# Shaping a minibinder against a HIRAN domain

A tryptophan on a β-strand marks one end of the binding site on this target, a HIRAN domain-containing protein from Pseudomonadota. Beyond it lie further strands, bordered by arginines and a lysine. Our starting binder is a helical protein of 94 residues. Every structure and binding outcome here is computed, not measured.

Target: MTDVSDRDEKPGRAAIVAGTGHKNENGASRARLIQRHCRKDMEIQLRREPSNPYDSNAISVWMPVPRFLFWGTKHVQIGYIKSRRAKSLAPVMDKGVKVEAFVHSFWAPDDLLIPRVSLSLYY

Starting binder: QYYYYYQFLRDFMTIYLLQLLQDEAEEQNGEAASAAQQEQAEHEAERIVEQITEREIERFAELLEQNDNAAGGAGDDADDEEFLLQLIERYRQQ

A model of the two together, with the target as the first chain:
Amino acid sequence: MTDVSDRDEKPGRAAIVAGTGHKNENGASRARLIQRHCRKDMEIQLRREPSNPYDSNAISVWMPVPRFLFWGTKHVQIGYIKSRRAKSLAPVMDKGVKVEAFVHSFWAPDDLLIPRVSLSLYY
Amino acid sequence: QYYYYYQFLRDFMTIYLLQLLQDEAEEQNGEAASAAQQEQAEHEAERIVEQITEREIERFAELLEQNDNAAGGAGDDADDEEFLLQLIERYRQQ
Repeated sequence: MTDVSDRDEKPGRAAIVAGTGHKNENGASRARLIQRHCRKDMEIQLRREPSNPYDSNAISVWMPVPRFLFWGTKHVQIGYIKSRRAKSLAPVMDKGVKVEAFVHSFWAPDDLLIPRVSLSLYY
Repeated sequence: QYYYYYQFLRDFMTIYLLQLLQDEAEEQNGEAASAAQQEQAEHEAERIVEQITEREIERFAELLEQNDNAAGGAGDDADDEEFLLQLIERYRQQ
């Protein structure tokens, strides 16, 4: 059987996460969440925000974290896809194309106010 | 500590340059970059980072520390991105 998938090629498309130094609406620090939970190769959920008043191309970035009582995982926001990448990626997502995302690298020591996170995207 | 951070910064810069170069290729094509274009972007990003100076790395790190919008990252102002676009232009002429 011939496999026509490109998934076994080199790493996917690069993406940088913006806004990692902000707090979520519930007051949770994105930096602390990344510091505690982020791992290389962790699967990331991307969510379109077409009604975002600051950027109609906005794509929020969500990381899985364990629940308090070990009932599974929940997702917490850690930032947004940078606006230049979001401009090209949002139309792709709006067409219904599945975009898989994984943490490629991160730097989040205890004293860094704005952690660095990069993603690999596959679509 | 500084040694590992500088190694991370160079790798992060490579990935960020790769994002910008991939976006450029997709804008030119009107569609997704081919595998050859992605490989070319990877080599160009690596070549730039091999040639950059410590001062350029430090400037990039300074720009990364800006928390530059009230929207929590949506619609971000891209001074760090503009810096990298200028580096791409500079090193392409060599």

The binder's first helix runs across the target from Trp107, past Ile16, to Arg13. Its third helix meets target Arg116, while a long loop and the fourth helix reach target Lys82 and Arg84. Each variant is built on and compared with the reference, the best design so far.

## Y5F and E26Q

When Y5F and E26Q are applied, predicted binding should stay about the same. Binder Phe5 rests against target Trp107 as the tyrosine does, so the hydroxyl seems dispensable. Binder Gln26 gives up a salt bridge to target Arg13 and only grazes Ser88. The starting design remains the reference.

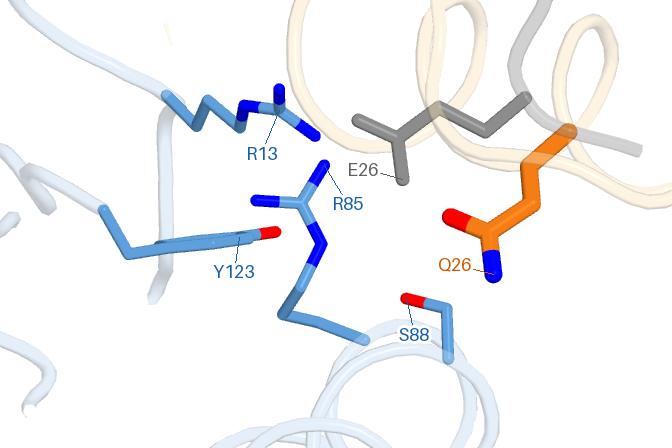
E26Q is shown with the old side chain in gray, the new in orange, and target Arg13, Arg85, Ser88 and Tyr123 in blue. Here and below, any dashes link polar atoms that lie close in one sampled model; the text goes by what most predictions agree on, which may be fewer bonds.

## E81L and L85F

This variant looks, in prediction, like a worse binder than the reference. Both new fourth-helix side chains lean on target Arg84, but the salt bridge from binder Glu81 is gone. Nonpolar contact may be a poor substitute for charge pairing here.

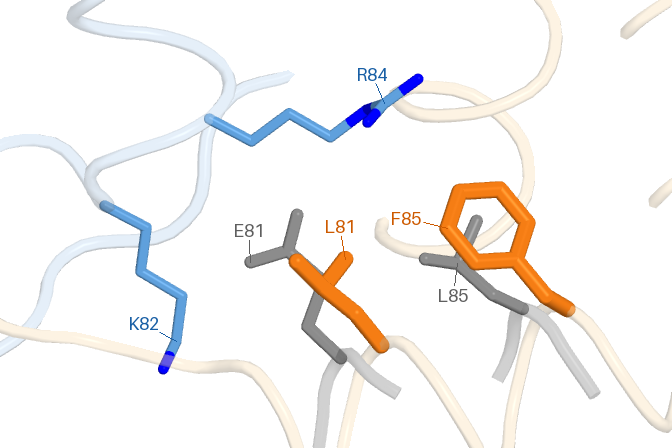
E81L and L85F are shown with target Lys82 and Arg84.

## A71L and E81W

For A71L with E81W, the computed call is worse. Binder Leu71 loses the alanine's loop contact with target Tyr54. Binder Trp81 lies against target Lys82 and Arg84 but cannot form a salt bridge. Either replacement could be responsible.

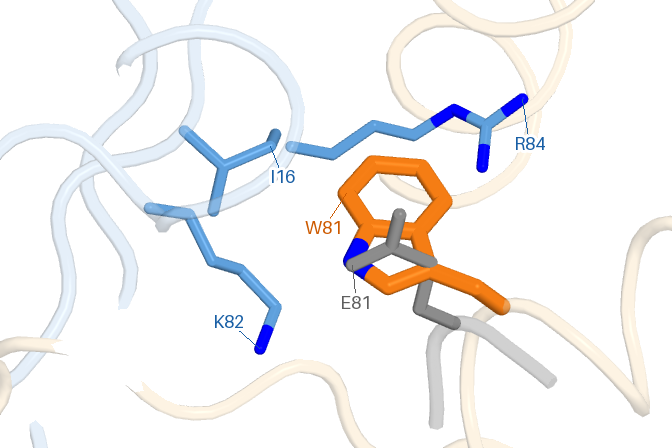
E81W is shown with target Ile16, Lys82 and Arg84.

## A35S and E81F

As modelled, A35S and E81F leave the binder worse at binding the target. Binder Ser35, in the second helix, merely brushes target Glu9 and Pro11. Phe81 again trades the salt bridge for aromatic contact, and binder Gln19 loses its hydrogen bond to the target Ile16 backbone.

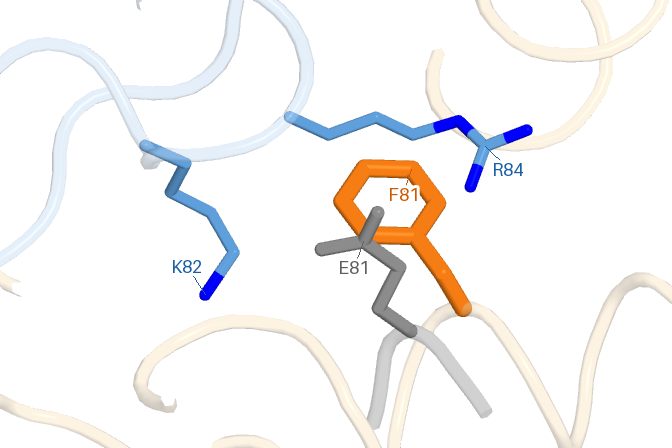
E81F is shown with target Lys82 and Arg84.

## L18Q and D80N

This variant shows poorer predicted binding. In the first helix, polar Gln18 keeps little of the leucine's contact with target Ala14. In the fourth, neutral Asn80 loses the salt bridge to target Lys82. Both losses plausibly contribute.

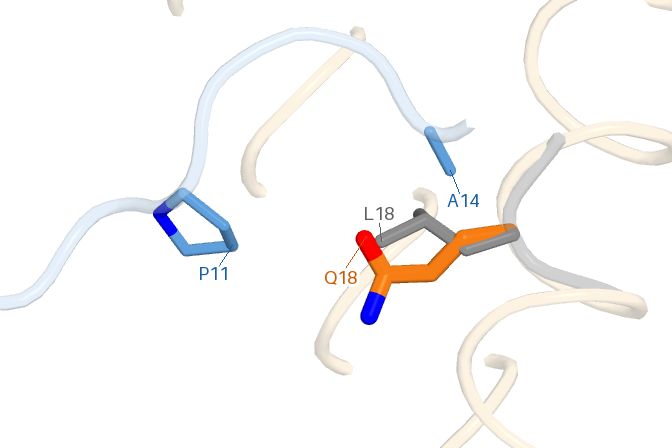
L18Q is shown with target Pro11 and Ala14.

## I15N, E26K, L64I and E81D

With these replacements, binding is expected to weaken. Binder Asn15 adds a hydrogen bond to target His104, but Lys26 exchanges the salt bridge with target Arg13 for a hydrogen bond to the Ser88 backbone. Binder Ile64 loses a backbone hydrogen bond to target Arg116. Asp81 keeps its charge yet scarcely reaches target Arg84, suggesting that length matters too.

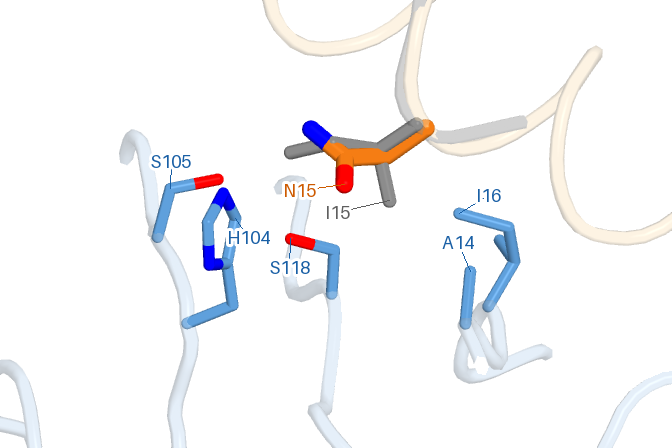
I15N is shown with target Ala14, Ile16, His104, Ser105 and Ser118.

## E58L and G72A

The modelled variant looks neither better nor worse than the reference. Binder position 58, in the third helix, makes no lasting target contact either way. In the loop, Ala72 shifts its backbone hydrogen bonding from target Arg30 to Asn52 and Tyr80, and takes over the target Tyr54 contact from binder Ala71, apparently an even exchange.

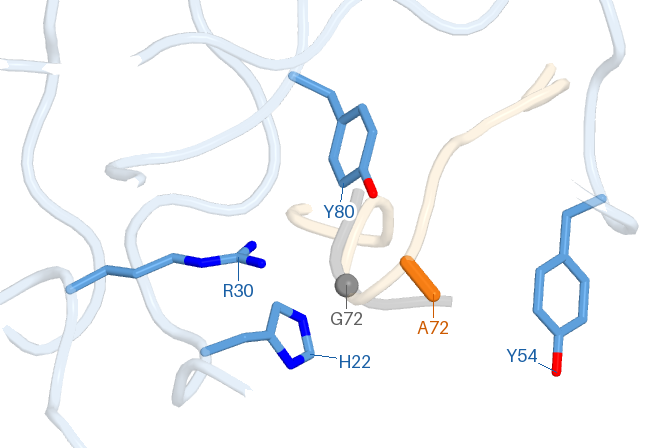
G72A is shown with target His22, Arg30, Tyr54 and Tyr80.

## L18S and L64A

For L18S with L64A, the predicted call is worse. Both side chains shrink: binder Ser18 lets go of target Ala14, and Ala64 only skims target Ile114 and Arg116. The leucines probably supply useful nonpolar bulk.

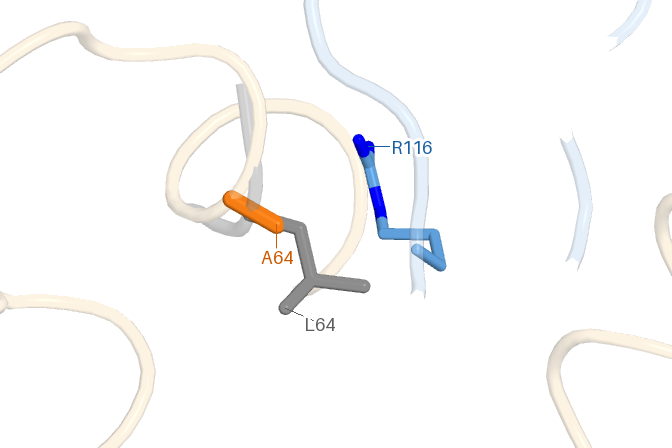
L64A is shown with target Arg116.

## Q19R, E27L, E65R and G72A

In the model, these replacements leave the binder far worse at binding. Binder Arg19 loses the glutamine's hydrogen bond to the target Ile16 backbone, and Arg65 replaces a salt bridge to target Arg116 with a like charge. Leu27 drops a faint contact with target Arg84. Since G72A also occurs in a neutral variant, Q19R and E65R are the likelier causes.

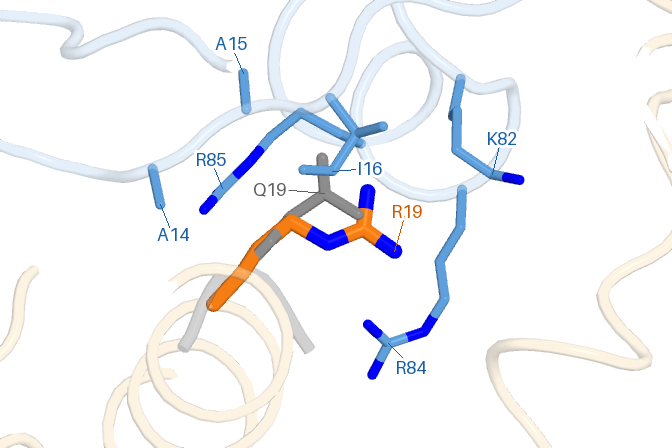
Q19R is shown with target Ala14, Ala15, Ile16 and Arg85.

## Y5F, E27Q, A61K and D76Y

This variant shows poorer computed binding. In the reference, loop residue Asp76 pairs with target Lys82 and hydrogen-bonds to Ser83; tyrosine keeps only a glancing contact with Ser83. This seems the main cost, as binder Phe5 still meets target Trp107, and positions 27 and 61 lose only marginal contacts.

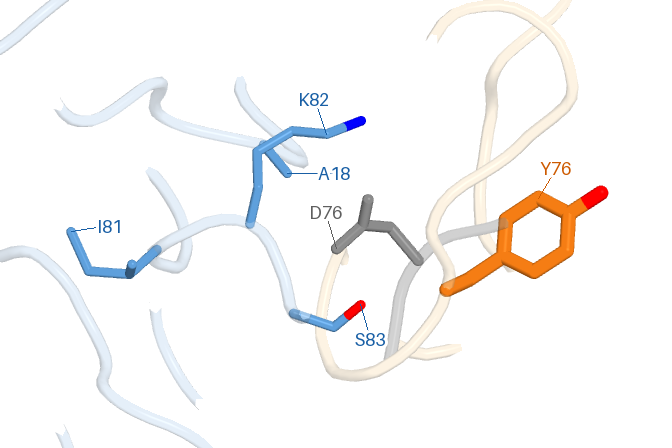
D76Y is shown with target Ala18, Ile81, Lys82 and Ser83.

## Y4F and G72S

When Y4F and G72S are applied, binding is predicted to persist essentially unchanged. Binder Phe4 sits more fully against target Trp107. Ser72 moves its backbone hydrogen bond from target Arg30 to Asn52 and meets Tyr54, while some neighbouring loop contacts lapse. The gains and losses may cancel.

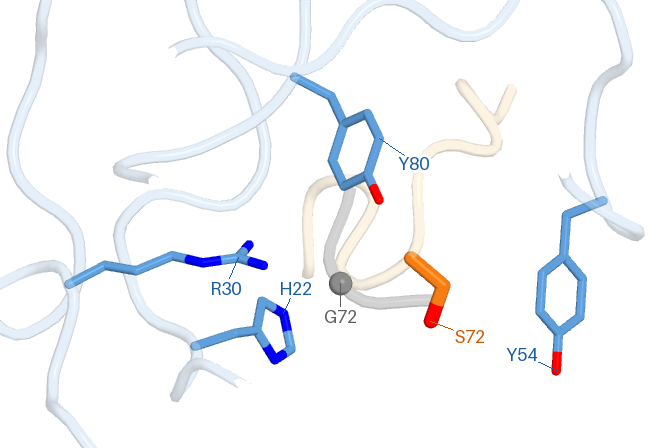
G72S is shown with target His22, Arg30, Tyr54 and Tyr80.

## F12W and L64N

This variant looks like a worse binder in the model. Binder Trp12 touches the same target residues as phenylalanine, but nearby Phe8 loses target Ser105 and Phe106, perhaps through crowding. Binder Asn64 hydrogen-bonds to target Arg116 without the leucine's packing.

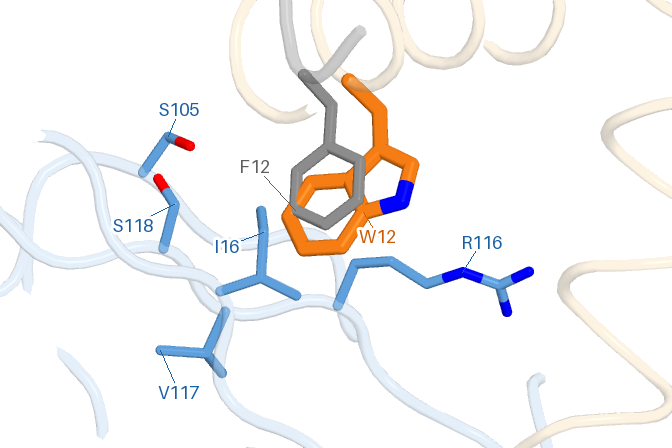
F12W is shown with target Ile16, Ser105, Arg116, Val117 and Ser118.

## I15M and N69D

For I15M with N69D, the computed call is better. Where binder Ile15 meets only target His104, the longer, flexible methionine also reaches Ala14 and Ser118. In the loop, Asp69 keeps the backbone hydrogen bond to target His22, touches Ala18 and adds a salt bridge to Lys82. Binder Asp11 also gains hydrogen bonds to target His104 and Ser105. Either replacement may explain the gain, and both pass into the new reference.

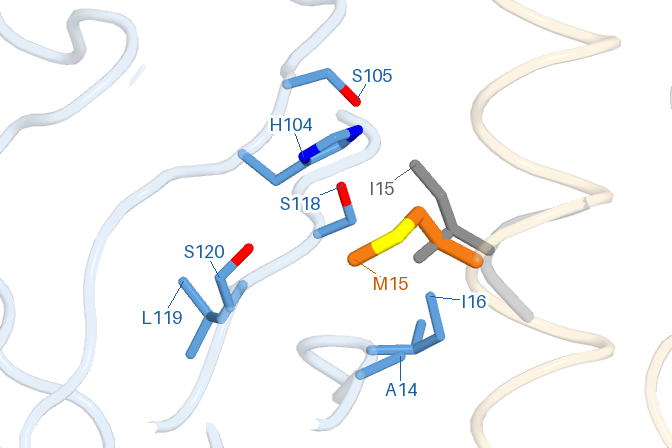
I15M is shown with target Ala14, Ile16, His104 and Ser118.

## F8M, D23L, A33G and Q38L

As modelled, these replacements leave binding no better or worse. Binder Met8 keeps only target Trp107 among the phenylalanine's partners, and Leu23 loses a salt bridge to target Arg85 and a hydrogen bond to Ser88. Binder positions 33 and 38 meet target Arg13 as before. The contacts do not explain why the losses cost so little. The reference stands.

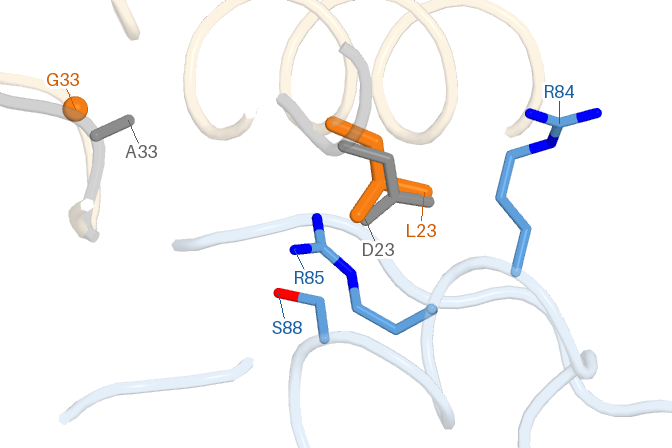
D23L and A33G are shown with target Arg84, Arg85 and Ser88.

## M15Q, L20Y, L64K and A74K

This variant shows poorer predicted binding. Binder Gln15 loses the methionine's contact with target Ala14, and Lys64 abandons target Arg116 and brings positive charge near target Lys82. These changes seem to outweigh the fuller contact of binder Tyr20 with target Arg84. Binder Lys74 touches target Tyr54, as alanine does.

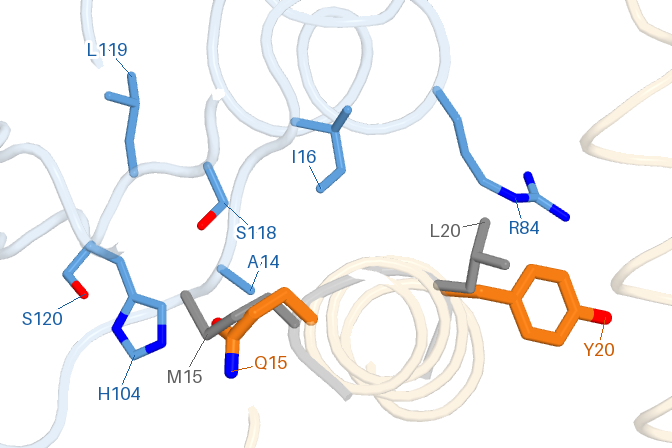
M15Q and L20Y are shown with target Ala14, Arg84, His104 and Ser118.

## A32V, Q38V, A71P and G75E

With these replacements, binding is expected to strengthen. Binder Val32 finds target Tyr123, and Val38, in the second helix, adds target Pro11 to its Arg13 contact. Pro71 stays against target His22, gains a backbone hydrogen bond to Arg30 and may stiffen the loop. Binder position 75 still has no stable partner. Added nonpolar contact is a plausible cause, though no replacement is tested alone. All are carried forward.

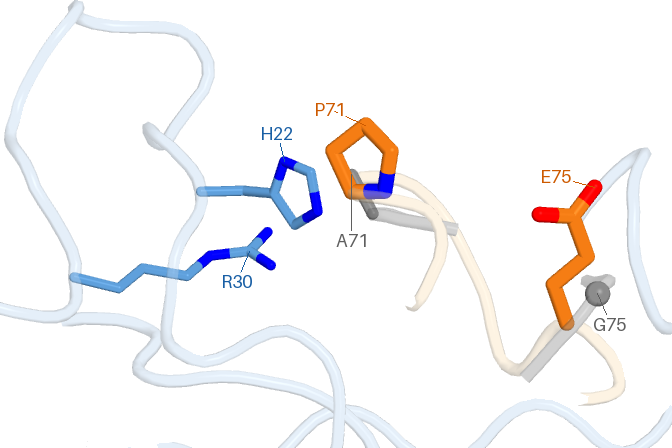
A71P and G75E are shown with target His22 and Arg30.

## The resulting design

The best predicted design combines I15M, A32V, Q38V, N69D, A71P and G75E, and its interface is modelled with confidence.

Final binder: QYYYYYQFLRDFMTMYLLQLLQDEAEEQNGEVASAAQVEQAEHEAERIVEQITEREIERFAELLEQNDDAPGGAEDDADDEEFLLQLIERYRQQ

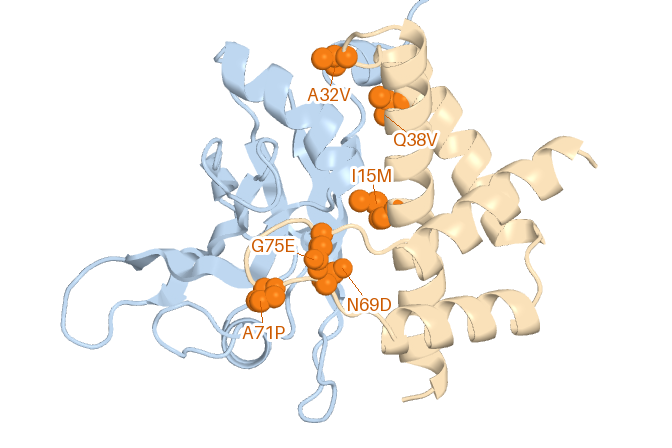
The whole complex shows the target in pale blue and the binder in pale orange, with side chains that differ from the start as orange spheres.

## What this target wants

The predictions favor a first helix with a largely nonpolar face along the target strands: aromatic rings at binder positions 4 and 5 for target Trp107, Phe12 and Tyr16 for target Ile16, and Met15 and Leu18 for target Ala14. Binder Gln19 adds a hydrogen bond to the strand backbone. Binder Phe8 makes broad contact, although a variant with methionine there holds level.

Around this core, they favor binder Leu64 against target Arg116, valines at 32 and 38, and proline at 71, while position 72 tolerates glycine, alanine or serine. The basic rim suits acids, especially binder Asp69 for target Lys82 and Glu81 for target Arg84.

They disfavor polar replacements at binder positions 15 and 18, arginine at 19 or 65, and replacing Leu64, Asp76 or Glu81. Because every variant combines replacements, these are inferences, best supported at positions 64 and 81, where every alternative tried accompanies weaker predicted binding.